Q: The target is a DUF4830 domain-containing protein from Thermoanaerobacteraceae.

Target sequence: MSKKAKIILWVLLIYFSAILIKNWYDYRVKTIDEAIGFNLDSVYKVEILKDGQSNVTENEEKIKELTRWLREYKYKMNSHLKGRVDFSYYAINFYCHDKSGFVAFDEKDKKNMIIINGYTYEIVNGPIEDSYLQHFWQSIK

Starting minibinder: GSYSYEEIKDMTPEEFAEYFRDYIEKNGATDDARLMFYQSYARNYEKMSSGQKKALIDLFYSYFG

A: All structures and outcomes here are computed, not measured, with each effect judged by comparing predicted interfaces.

Q: What happens with R34F+Y61F? The binder's R34, on helix 3, hydrogen bonds to the backbone of target G118 and rests against G118 and Y119. Its Y61, on helix 4, hydrogen bonds to the backbone of target G83.

A: The variant ranks far worse than the start, which remains the incumbent. No reliable complex is predicted. Phenylalanine's ring can make neither hydrogen bond, but either mutation could be responsible.

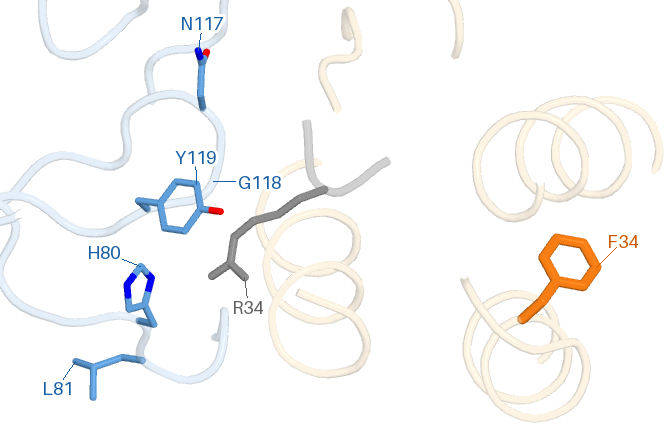
R34F overlaid on the earlier pose, with the old side chain gray, the new one orange, and target residues including G118 and Y119 blue. Each close-up shows one of several predicted models, with close polar atoms joined by dashes; the description keeps to bonds found in a majority of the models.

Q: And E6L? On binder helix 1, E6 forms a salt bridge with target K45 and lies against target Y95.

A: It ranks far worse, with no dependable placement on the target. A hydrocarbon side chain probably suits this spot poorly, beside a charged lysine and a tyrosine hydroxyl.

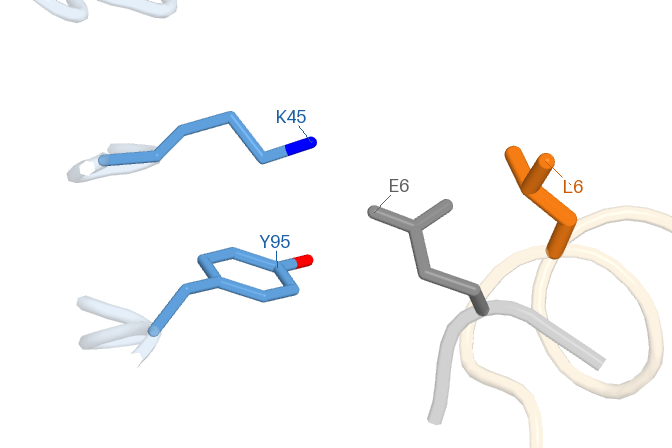
E6L overlaid on the earlier pose near target K45 and Y95.

Q: How does R34K fare, changing only the arginine that meets target G118 and Y119?

A: Far worse, and the predicted binding mode becomes uncertain. Lysine keeps the positive charge, so charge alone seems insufficient. Arginine's flat guanidinium group, which can donate hydrogen bonds while lying against a neighbor, may be what fits.

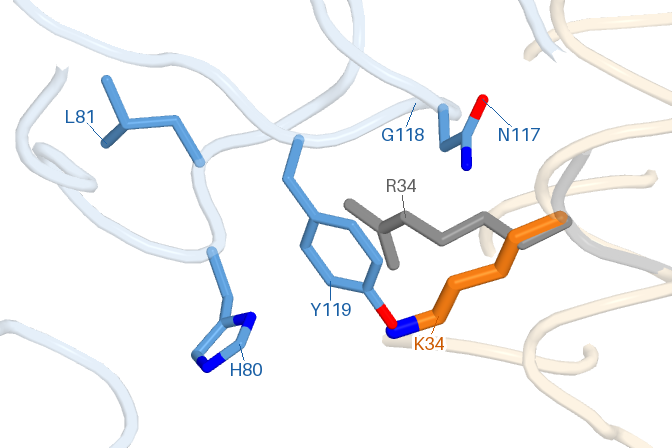
R34K overlaid on the earlier pose near target G118 and Y119.

Q: What about R43P? In binder helix 3, R43 makes a salt bridge with target E47 and touches target L49.

A: That ranks far worse, without a convincing complex. Proline removes the charge and lacks the backbone NH a helix relies on, so it may also distort the helix carrying most of the interface.

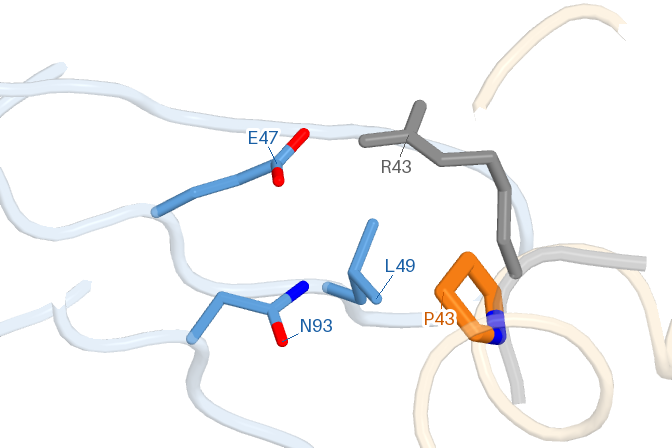
R43P overlaid on the earlier pose near target E47 and L49.

Q: What does R34N do to the binder's contact with target G118 and Y119?

A: The ranking is far worse, and no pose can be trusted. Asparagine can donate hydrogen bonds, but is probably too short to reach the G118 backbone.

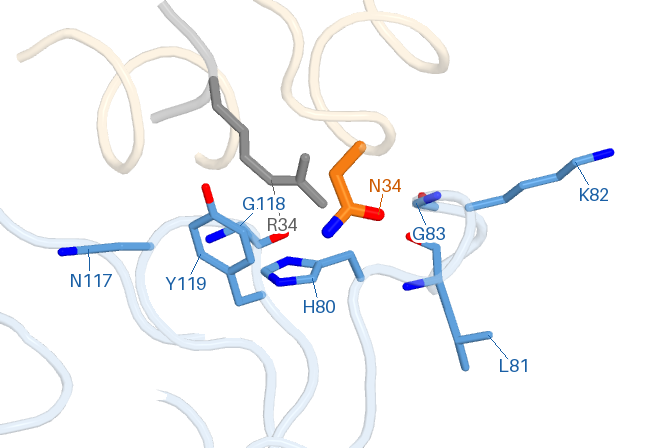
R34N overlaid on the earlier pose near target N117, G118 and Y119.

Q: And R34T, replacing that same arginine beside target G118 and Y119?

A: Threonine also ranks far worse and leaves the docking unresolved. It likely lacks the reach, and its branching near the backbone is less favorable in a helix.

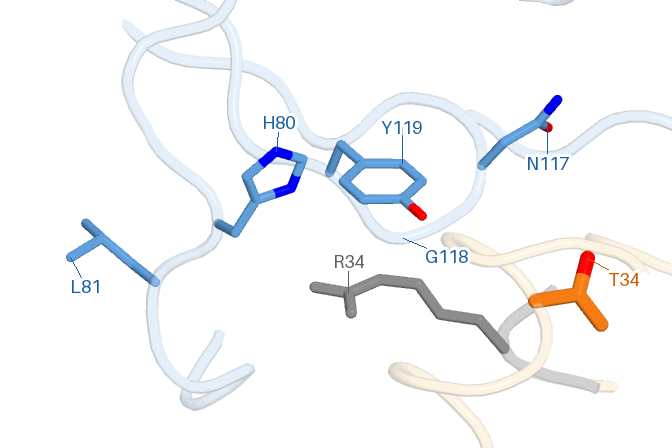
R34T overlaid on the earlier pose near target G118 and Y119.

Q: How about Y38E? Binder Y38, on helix 3, nestles against target G83, F87, F102, I115 and G118.

A: This variant ranks far worse, with no credible complex. The patch is largely hydrophobic, so glutamate probably gives up the ring's broad packing while pushing a charge into nonpolar surroundings.

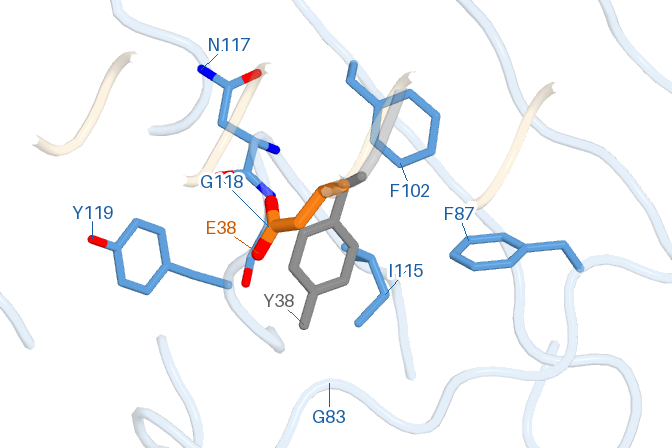
Y38E overlaid on the earlier pose near target F87, F102 and I115.

Q: What of R34I+L35M? Binder R34 meets target G118 and Y119, while its neighbor L35 sits against target F102 and N117.

A: The pair ranks far worse, and its position on the target is uncertain. Given the other replacements of R34, losing arginine could be explanation enough. Methionine's own effect stays unknown.

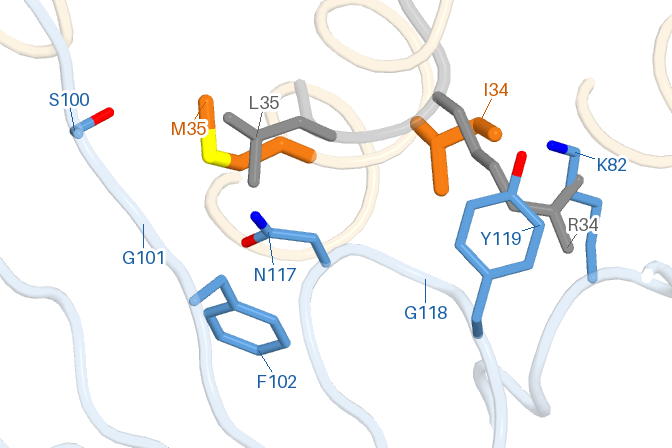
R34I+L35M near target F102, N117, G118 and Y119.

Q: And Y5L+D31E? Binder Y5, on helix 1, leans on target N93 and Y95. Binder D31, on helix 3, hydrogen bonds to target Y119.

A: It ranks worse. L5 still touches N93 and Y95 and adds target S100, and E31 keeps the hydrogen bond. Binder Q39 gains packing on N93 and R43 a hydrogen bond to Y95, but R34 stops packing against target G118, and Y38 against target I115. Helix 3 may sit a little differently, through either mutation.

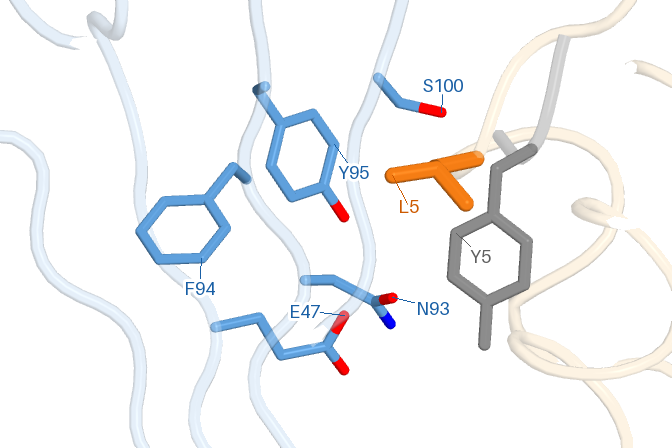
Y5L near target N93, Y95 and S100.

Q: What comes of Q39M+Y61I? Binder Q39, on helix 3, hydrogen bonds to target N93 and S100 and rests on target F102. Y61 has its hydrogen bond to the target's G83 backbone.

A: Together they rank far worse, yielding no reliable pose. Both replace polar groups with nonpolar ones, which could leave the target's partners unsatisfied, though the two effects can't be separated.

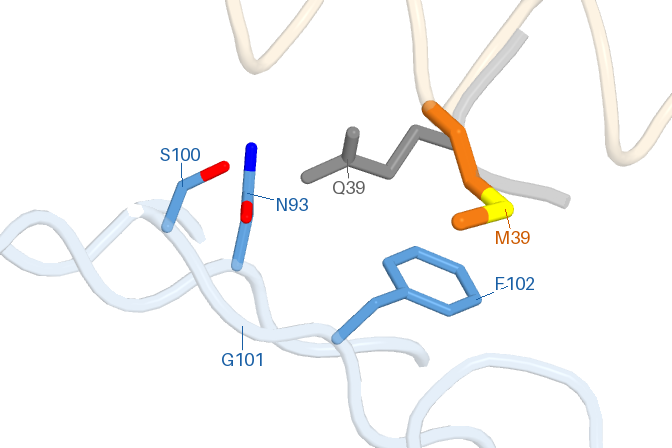
Q39M near target N93, S100 and F102.

Q: How does I57E fare? Binder I57, on helix 4, has no consistent contact with the target.

A: It ranks far better and becomes the incumbent. E57 makes no consistent contact either, although binder E46 gains a hydrogen bond to target S88. The contacts don't really explain so large a gain. Attraction to nearby target R84, or a shift in the binder's helices, is possible.

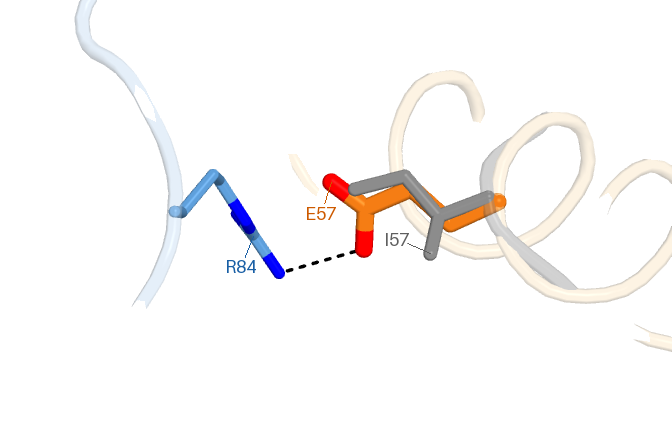
I57E near target R84.

Q: With E57 in place, what does Q39R do? The glutamine hydrogen bonds to target N93 and S100 and touches F102.

A: The result ranks far worse. R39 keeps those contacts, adds packing on N93 and hydrogen bonds to target Y95. Elsewhere, binder Y5 stops packing on N93, E6 stops packing on Y95, and E46 loses its bond to S88. The larger side chain probably crowds its neighbors, so extra contacts at one position can mislead.

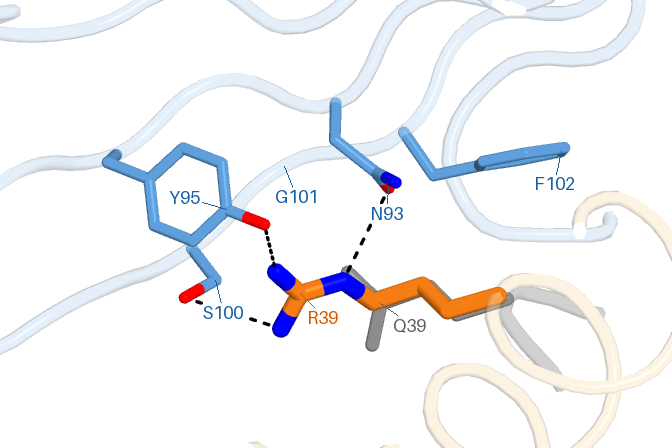
Q39R near target N93, Y95, S100 and F102.

Q: What about G1Q+Y41F? G1, at the binder's N-terminus, makes no lasting target contact. Binder Y41, on helix 3, lies against target F87.

A: This pair ranks better and is carried forward with E57. Q1 touches target K99 and hydrogen bonds to both the backbone and side chain of target S100. F41 stays against F87, and binder D31 gains packing on target Y119. Glutamine plausibly adds a polar anchor, while phenylalanine keeps the aromatic contact, but neither can be credited alone.

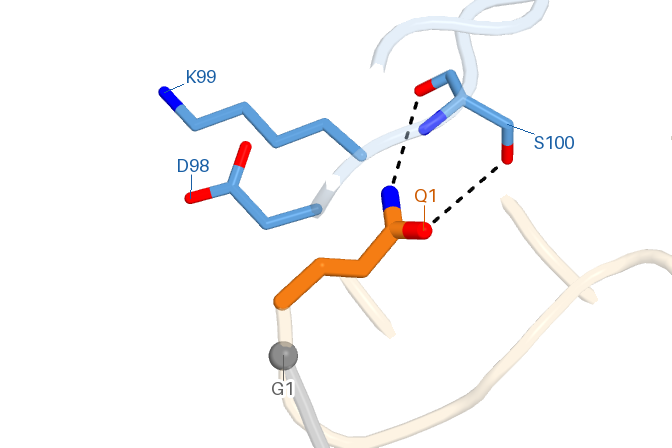
G1Q near target D98, K99 and S100.

Q: And Y5F? In the incumbent, binder Y5 hydrogen bonds to target E47 and N93 and packs against both, as well as Y95.

A: Removing the hydroxyl ranks far worse. F5 retains only Y95. Binder Q1 loses its bond to the S100 backbone, and E6 its bond and packing with Y95. New contacts from binder L35 to target G101 and E57 to target R84 don't compensate. The hydroxyl likely helps hold helix 1 in place, and leucine lacks it too.

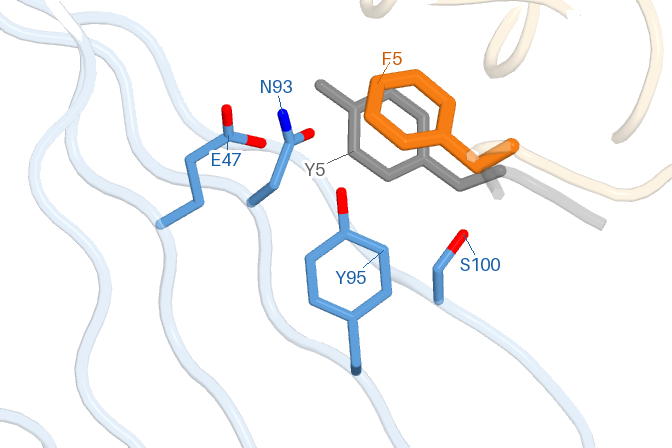
Y5F near target E47, N93 and Y95.

Q: What happens with R43N, at the binder's salt bridge to target E47?

A: It ranks worse. N43 only grazes target L49. Binder K9 takes up a salt bridge with E47, but Y5 loses its contacts with E47 and its hydrogen bond to N93. Arginine may therefore help organize this polar cluster, which neither asparagine nor proline could do.

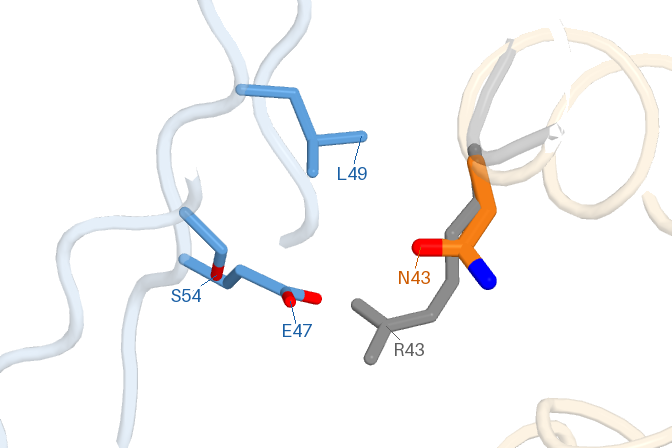
R43N near target E47, L49 and S54.

Q: How about Q39F+A42I? Binder Q39 bonds to target N93 and S100, and A42, a helical turn away, sits against target F87 and F102.

A: The combination ranks far worse, with no trustworthy complex. Phenylalanine can't replace the amide's hydrogen bonds, and isoleucine may be too bulky for alanine's space. Either could account for it.

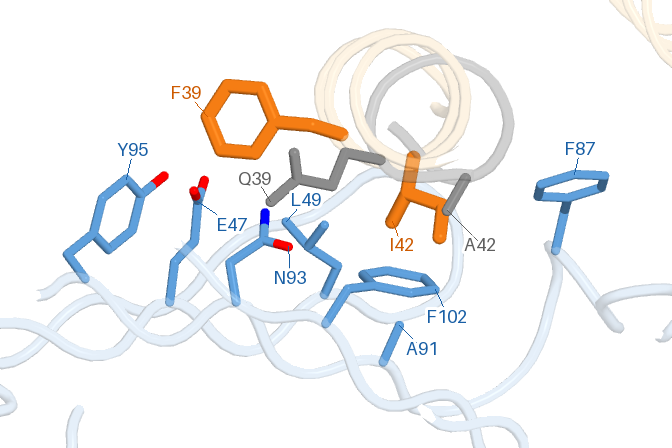
Q39F+A42I near target F87, N93 and F102.

Q: And Q1L+R34E? Binder Q1 meets target K99 and S100, and R34 meets target G118 and Y119.

A: These rank far worse, and the docking is uncertain. Leucine forfeits the side-chain hydrogen bonds, while glutamate can't donate one to a backbone carbonyl. Losing R34 may suffice, so this says little about position 1.

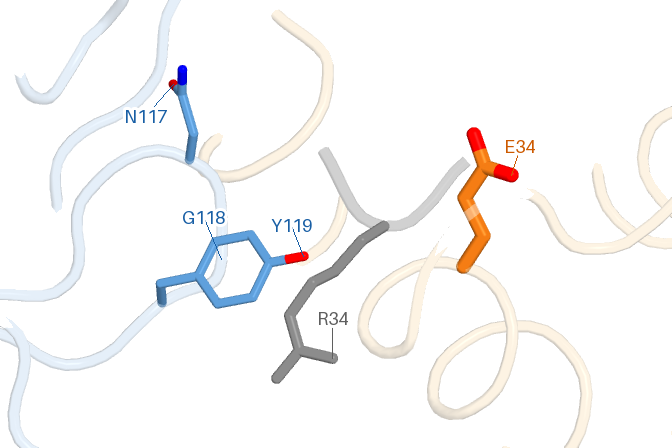
R34E overlaid on the earlier pose near target N117, G118 and Y119.

Q: What does L35Y+A42V do? Binder L35 touches target F102 and N117, and A42 touches F87 and F102.

A: It ranks far worse, giving no dependable pose. Both mutations add bulk beside F102, which might keep helix 3 from settling against the target. Their separate effects are unknown.

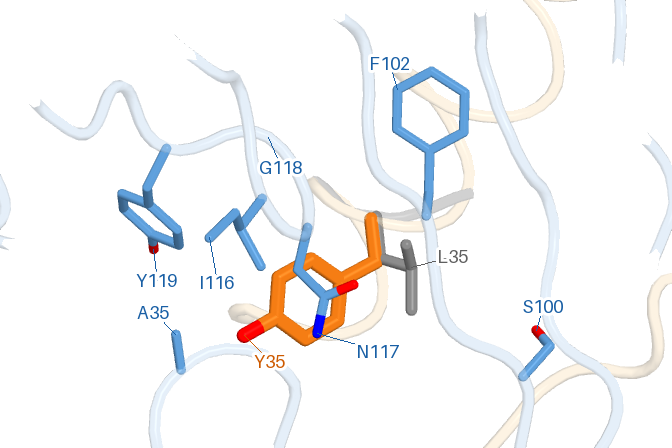
L35Y overlaid on the earlier pose near target F102 and N117.

Q: How does E6D fare? Binder E6 has its salt bridge to target K45, and now hydrogen bonds to target Y95 as well as resting on it.

A: The ranking is about level, so the incumbent stays. The shorter D6 loses the salt bridge but keeps its contacts with Y95, to which binder K9 gains a hydrogen bond. Set beside E6L, this suggests an acidic or polar side chain matters more than the salt bridge itself.

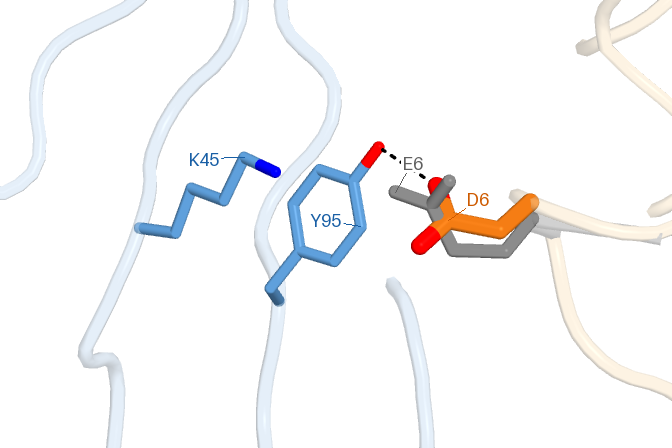
E6D near target K45 and Y95.

Q: Which design ranks best overall?

A: The one carrying G1Q+Y41F+I57E, which ranks far better than the start and has a confidently predicted interface.

Final sequence: QSYSYEEIKDMTPEEFAEYFRDYIEKNGATDDARLMFYQSFARNYEKMSSGQKKALEDLFYSYFG

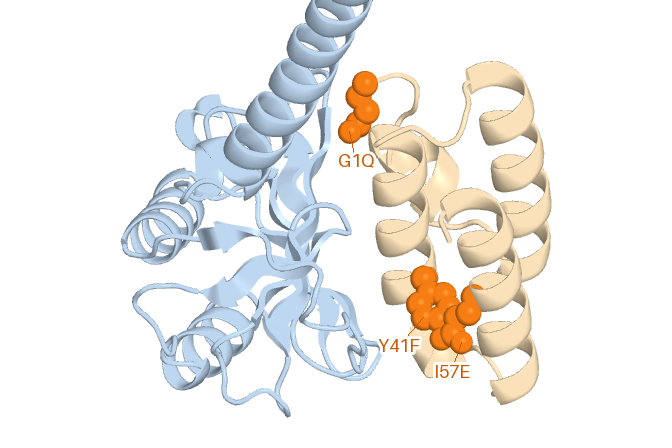
The whole final complex, with the target pale blue, the binder pale orange, and side chains that differ from the start as orange spheres.

Q: What does this target want from a binder?

A: The predictions favor a helix laid across the target's hydrophobic F87, F102 and I115. On the binder, that means Y38 rather than an acid, an aromatic ring at 41, and probably L35 and a small A42, though those two change only alongside other mutations.

Around that patch, they favor polar side chains of the right shape. Binder R34 reaches target G118 and Y119, and every variant replacing it ranks far worse, even with lysine. Q39 fits target N93 and S100, R43 pairs with target E47, and Y5 offers its hydroxyl to E47 and N93. Position 6 accepts either acid beside target Y95. Glutamate at 57 is strongly favored over isoleucine for unclear reasons, and Q1 is favored together with F41.

The predictions argue against swapping these polar anchors for nonpolar residues, putting proline in helix 3, and probably adding bulk near target F102.